The target is the zinc-responsive transcriptional regulator from Spirochaetia.

Target sequence: MSMKIGEVAKRTDLAVSAIRYYESIGLVKPVNRSESGYRLYDPKCVDRILFIRKAQQSGLELQQISELLNLQGKEFTSQVCKTVQALIQRRRNELSDRIQKMQQMDRALQKLEKACVTRGVDFCPAISSLIDETMEEKSAKTQKTKPGKSKQGNRF

Starting binder sequence: GEKMLRVRIRKNPAKPYEGSDPDEYYDYEITAESDPMVVMQAVLKDIAPAFAPPHIVEDLIKPHKGKPVEDIVRAIMEAMGYTVEVEEL

In silico complex, binder last:
Amino acid sequence: MSMKIGEVAKRTDLAVSAIRYYESIGLVKPVNRSESGYRLYDPKCVDRILFIRKAQQSGLELQQISELLNLQGKEFTSQVCKTVQALIQRRRNELSDRIQKMQQMDRALQKLEKACVTRGVDFCPAISSLIDETMEEKSAKTQKTKPGKSKQGNRF
Amino acid sequence: GEKMLRVRIRKNPAKPYEGSDPDEYYDYEITAESDPMVVMQAVLKDIAPAFAPPHIVEDLIKPHKGKPVEDIVRAIMEAMGYTVEVEEL
């Protein structure tokens, strides 16, 4: 029983444009076309598209997903297994690097948040949602506002 | 590089599919200096949200690295069944 692209989109919870893109790069193929040129798809394509979506969400690139799909009809050999392991390891390494960067950003914001909490002072509403810039320790000891601007200008 | 371009994206009427509406379109204003990642992410959020995550957008742009932004948009969106019209403002 063949399906039009609208039914495939409904069953996969994807826009038609996404399915068209998978087709354009050879990951999905219609089984037939109607006389008016509409694409017709095999019900098995729903499972194939869902696999592609899961792999993309897991961080695999479309070229890597194409390689995995081409292996489906091949016997599992040690070479096929090594290829799959290498793909997965490369993507895991890339994800690990991104996680570390995000953790560094979170820790930096946590430090700023703690600094704001220890010094409660009214502040510009545009900034106060993020940080409290009135740090008694800094302003009391070492810091002057420097006018790098006009010499007649504002002195703070 | 300084000129503003309107990029209009609409469904390709020569490639019909069930439920297509040729009158629906999306407009974006860009320059030659616009970041392809930012532009494509905005376009994909509207038209193919499953492709809007940054790592997927990057993967889509990769084969088109070095092309003008409007040509990157055209290449990706035409593969999705759209026509892209670019007009200097």

The structures and binding effects described here are all computed predictions; none has been measured.

## Step 1: positions 17 and 51

This step makes two changes to the starting binder: Y to I at position 17 and F to V at position 51. The binding outlook for the pair is likely negative, by a wide margin, and the starting design remains the incumbent. In that design, Y17 lies in a loop against the target's I5 and V16, while F51, in another loop, packs against A18, Y21 and Y22. The variant has no reliably predicted pose, so its new contacts cannot be read. Both changes remove an aromatic ring from an apolar contact, which may be the cause, but the step does not separate them.

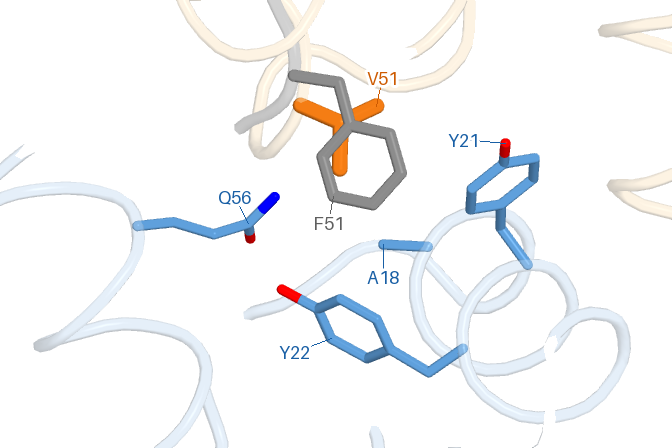
Close-up of F to V at position 51, with the old side chain gray, the new one orange and target residues A18, Y21, Y22 and Q56 blue; the variant is laid onto the incumbent's pose. Here and below, any dashes link polar atoms that lie close in one sampled model; the description keeps to bonds found in a majority of the models.

## Step 2: positions 56 and 60

Two changes fall on the binder's second helix: I to V at position 56 and L to K at position 60. The double variant's predicted binding falls far below that of the incumbent, which is kept. Before the changes, I56 rests on the target's Q56 and L60 on its Y21. Afterwards the model settles on no dependable arrangement. Lysine brings a positive charge to a spot where leucine met an aromatic ring, a plausible source of the loss, though the shorter valine may also contribute.

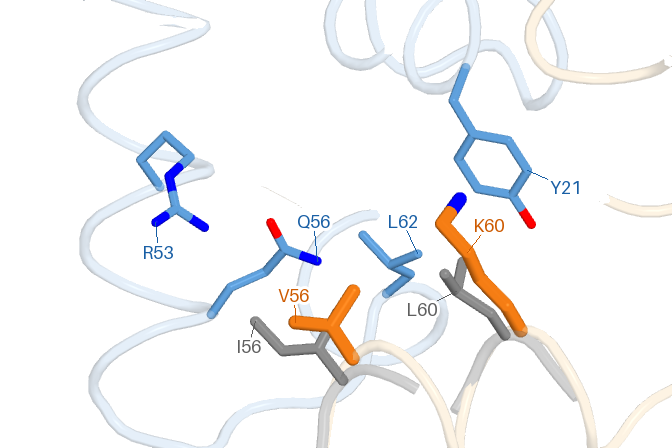
Close-up of I to V at position 56 and L to K at position 60, near target residues Y21, R53, Q56 and L62, with the variant laid onto the incumbent's pose.

## Step 3: positions 16 and 80

Here P becomes I at position 16, in a loop, and M becomes E at position 80, in the third helix. One would expect this variant to bind the target much more weakly than the incumbent, which stands. P16 had packed on the target's Y38, and M80 on S17 and Y21. Neither contact can be traced in the variant, whose placement is uncertain. A charged glutamate probably suits the surface beside Y21 less well than methionine does, but the share owed to P16 is unknown.

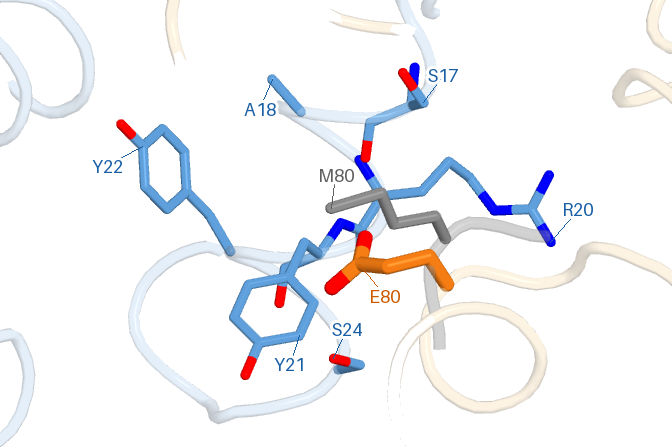
Close-up of M to E at position 80, with target residues S17, A18, R20, Y21, Y22 and S24 and the variant laid onto the incumbent's pose.

## Step 4: position 11

A single change replaces K with D at position 11, in the binder's first strand. The predicted outcome is a more stable complex with the target, and the variant becomes the new incumbent. No contact accounts for this: neither the lysine nor the aspartate touches the target steadily. The target is rich in lysine and arginine, so trading a positive charge for a negative one may help at longer range, but that is only an inference.

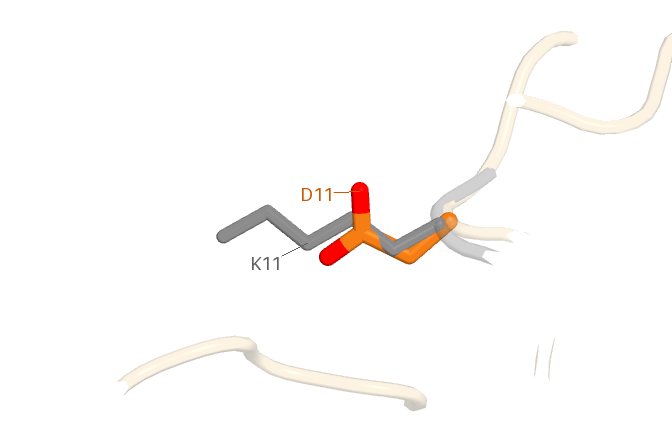
Close-up of K to D at position 11, where no target residue is close enough to be drawn.

## Step 5: position 58

The next change, made on the binder carrying D11, is E to Y at position 58 in the second helix. The substitution is predicted to reduce affinity for the target severely, and the incumbent is retained. E58 forms a salt bridge with the target's R98, whereas the tyrosine variant has no trustworthy pose. Tyrosine carries no negative charge to pair with the arginine, which is the likeliest reason for the drop.

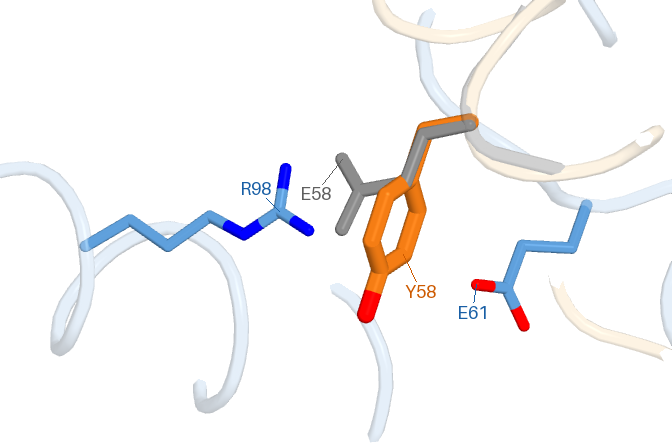
Close-up of E to Y at position 58, with target residues E61 and R98 and the variant laid onto the incumbent's pose.

## Step 6: position 79

This step changes A to S at position 79, in the third helix. Its binding outlook is likely negative, again strongly so, and the incumbent does not change. A79 packs against the target's Y21, and the serine variant yields no clear placement in which to look for a replacement contact. Serine is only slightly larger than alanine but adds a polar hydroxyl. This apolar contact with the tyrosine may tolerate that poorly, though the size of the predicted loss is more than so small a change readily explains.

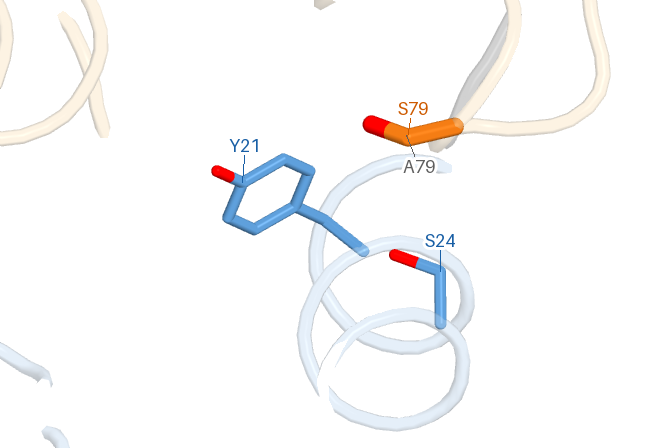
Close-up of A to S at position 79, with target residues Y21 and S24 and the variant laid onto the incumbent's pose.

## Step 7: positions 76 and 80

Two changes are made in the third helix: I to T at position 76 and M to L at position 80. The variant is predicted to underperform the incumbent by a large margin, so it is set aside. I76 has only a marginal contact with the target's Y21, while M80 packs on both S17 and Y21. The variant's interface is not predicted with any certainty. Leucine is as apolar as methionine, so polarity cannot explain a loss at position 80. Threonine is more polar than isoleucine, but the two effects remain entangled.

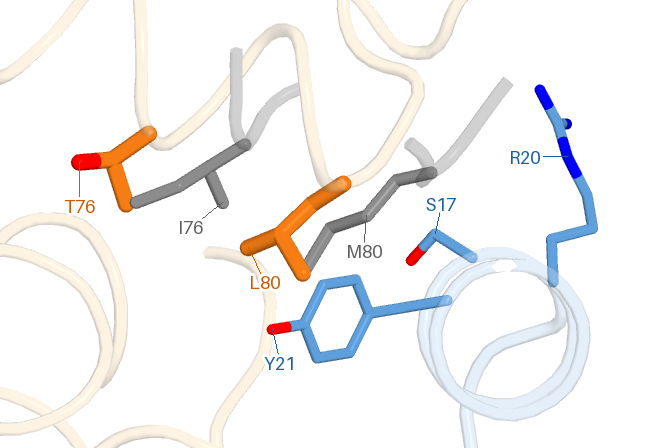
Close-up of I to T at position 76 and M to L at position 80, with target residues S17, R20 and Y21.

## Step 8: position 81

G becomes N at position 81, in the loop that follows the third helix. Compared with the incumbent, the variant would be expected to bind the target far more weakly, and it is not carried forward. G81 merely grazes the target's R20, and the asparagine version has no well-defined pose. So slight a contact does not explain so large a loss. Glycine has no side chain, and a bulkier residue may not be accommodated in this loop.

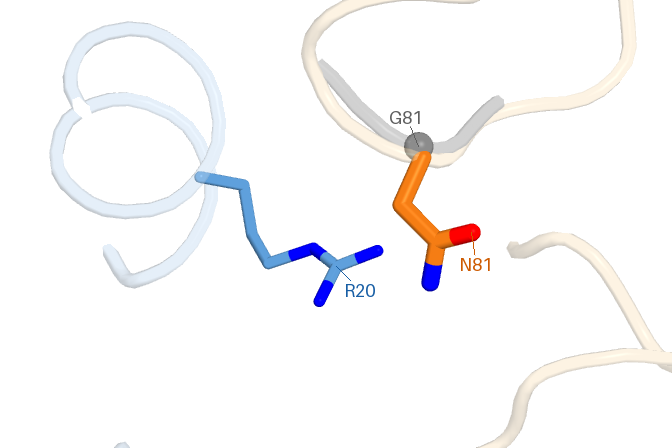
Close-up of G to N at position 81, with target residue R20.

## Step 9: positions 16 and 51

Both positions have been changed before; now P becomes D at position 16 and F becomes Q at position 51. The predicted outcome is a strongly destabilized complex with the target, and the incumbent is unchanged. In the current binder P16 only brushes Y38, whereas F51 still packs on A18, Y21 and Y22. No firm pose emerges for the variant. Polar glutamine is a poor match for the apolar, aromatic surroundings of F51, which may explain much of the loss, though the aspartate cannot be excluded.

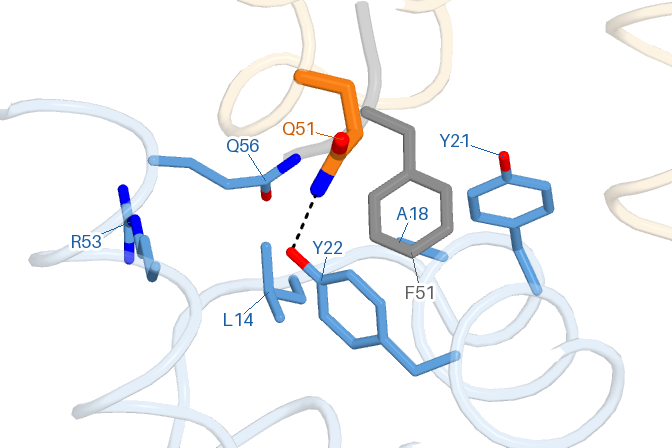
Close-up of F to Q at position 51, with target residues L14, A18, Y21, Y22, R53 and Q56.

## Step 10: position 59

The change is D to N at position 59, in the second helix. It is predicted to reduce affinity for the target by a large amount, leaving the incumbent in place. D59 packs on the target's E61 despite their like charges, and its side chain hydrogen-bonds to the backbone of L62. The variant's pose is too uncertain to show whether asparagine keeps that bond. Removing a like charge might have been expected to help, so the contacts do not explain the result.

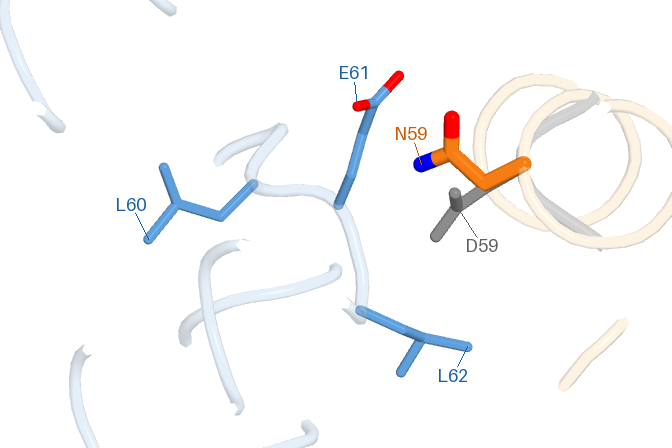
Close-up of D to N at position 59, with target residues L60, E61 and L62 and the variant laid onto the incumbent's pose.

## Step 11: position 18

E is changed to M at position 18, in the same loop as P16 and Y17. The binding outlook is likely negative, and markedly so; the incumbent holds. E18 makes a salt bridge with the target's K4, while M18 finds no lasting contact. Methionine has no charge to offer the lysine, so the lost ion pair is a reasonable explanation.

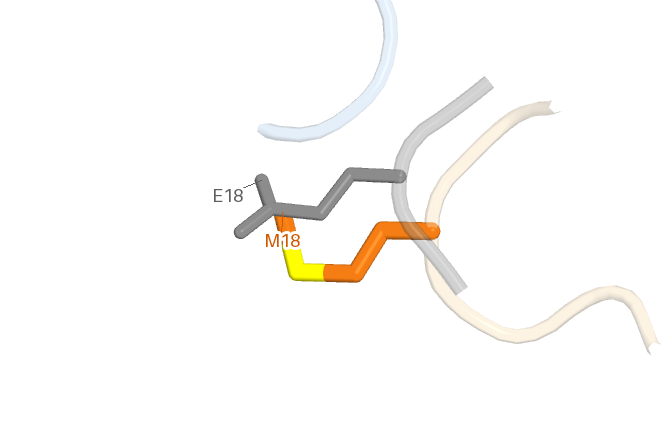
Close-up of E to M at position 18, with the old binder laid onto the new pose and no target residue close enough to be drawn.

## Step 12: position 55

H becomes L at position 55, at the second helix. The variant is predicted to outperform the incumbent and takes its place. The histidine side chain had hydrogen-bonded to the backbone of the target's Q56. The leucine gives that up, and as the binder shifts in its pose it comes to lie loosely near R91, L95 and R98. An apolar side chain may suit the neighborhood of L95, but such light contacts do not fully account for the gain.

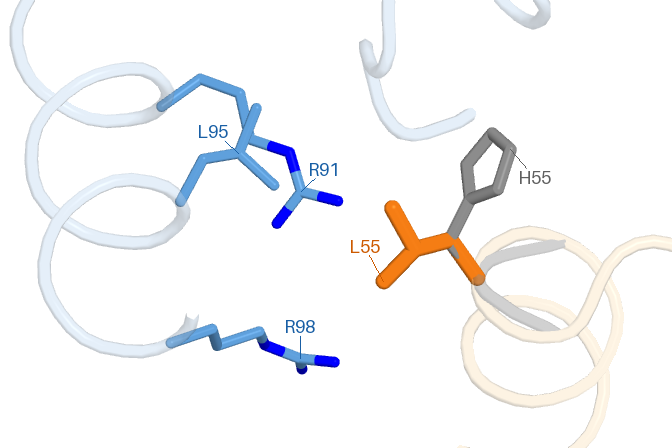
Close-up of H to L at position 55, with target residues R91, L95 and R98 and the old binder laid onto the new pose.

## Step 13: positions 38 and 58

On the binder now carrying D11 and L55, V changes to N at position 38 in the first helix, and E to S at position 58. One would expect this variant to bind the target much more weakly than the incumbent, which is kept. V38 packs on the target's F156, and E58 forms its salt bridge with R98. Neither interaction can be confirmed in the variant, whose pose is unresolved. Asparagine is a polar partner for an aromatic ring, and serine cannot replace glutamate's charge; either change could be responsible.

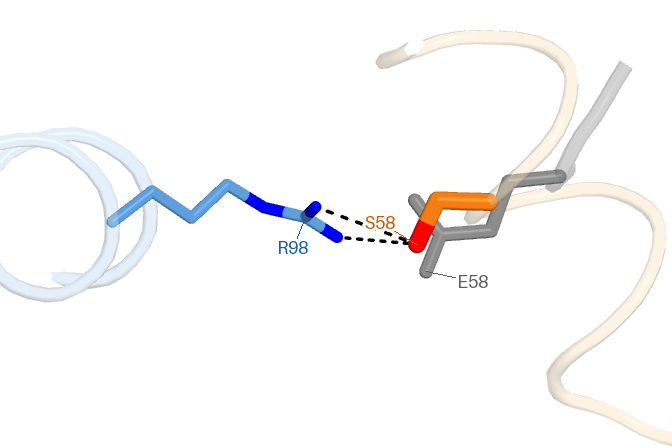
Close-up of E to S at position 58, with target residue R98.

## Step 14: positions 3 and 82

Two changes are made together: K to P at position 3, in a loop near the start of the chain, and Y to K at position 82, in the third strand. The predicted outcome is a more stable complex with the target, and this variant becomes the incumbent. Position 3 has no steady target contact before or after. At position 82, tyrosine packs on S17, whereas lysine scarcely reaches it. Elsewhere, E18 gains a salt bridge with K4, which may help offset the lost packing. The contributions of the two changes cannot be separated.

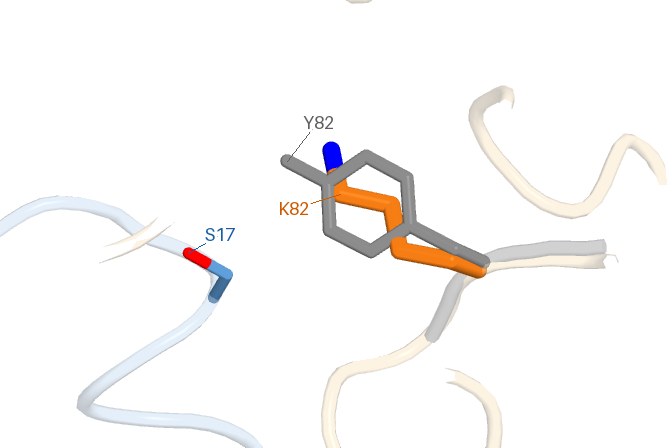
Close-up of Y to K at position 82, with target residue S17.

## Step 15: position 60

L becomes Y at position 60, in the second helix. The substitution is predicted to reduce affinity for the target greatly, and the incumbent stays. L60 packs on Y21. The tyrosine also packs there, adds contact with L62 and forms a hydrogen bond to Q56, so the local picture looks richer. However, the binder shifts, and the backbone hydrogen bond from A50 to R53 disappears. The larger side chain may disturb the fit around it, but the contacts alone do not settle the matter.

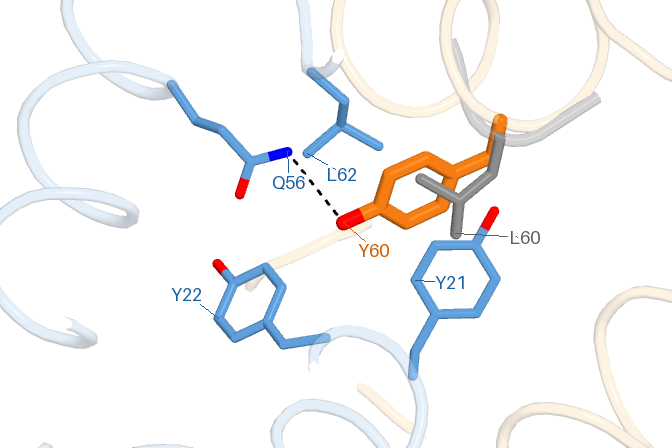
Close-up of L to Y at position 60, with target residues Y21, Y22, Q56 and L62.

## The resulting design

The best design overall is the binder from step 14, which combines P3, D11, L55 and K82. It is predicted to bind far better than the starting design.

Final binder sequence: GEPMLRVRIRDNPAKPYEGSDPDEYYDYEITAESDPMVVMQAVLKDIAPAFAPPLIVEDLIKPHKGKPVEDIVRAIMEAMGKTVEVEEL

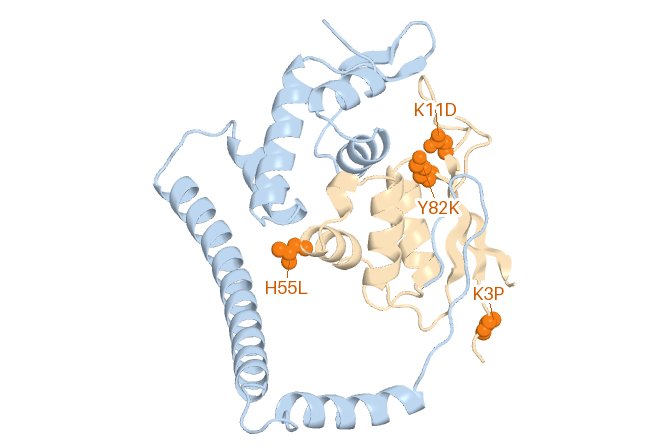
The whole final complex, with the target pale blue, the binder pale orange and the side chains that differ from the start shown as orange spheres.

## What this target wants from a binder

The predictions favor an apolar surface around the target's Y21, supplied by F51, L60, A79 and M80. At position 60, both lysine (alongside a second change) and tyrosine fare far worse than leucine, so neither charge nor added bulk is favored. Serine at position 79 is also disfavored. Valine and glutamine at position 51, and glutamate and leucine at position 80, appear only in losing pairs; keeping F51 and M80 is therefore the cautious reading. V38, which meets F156 beside V39 and A42, is best left apolar on similarly shared evidence.

Charge matters at the edges. The predictions favor glutamate at position 18, facing K4, and at position 58, facing R98. D59 is best kept even though it sits near E61, while K62 pairs with that same residue. E24, which forms a salt bridge with K151 in the final model, was never varied.

Away from these contacts there is more freedom. Aspartate at position 11 and leucine at position 55 are each favored alone, and proline at position 3 with lysine at position 82 is favored as a pair. G81 is the warning against treating every lightly touching residue as free to change: asparagine there is predicted to be very costly.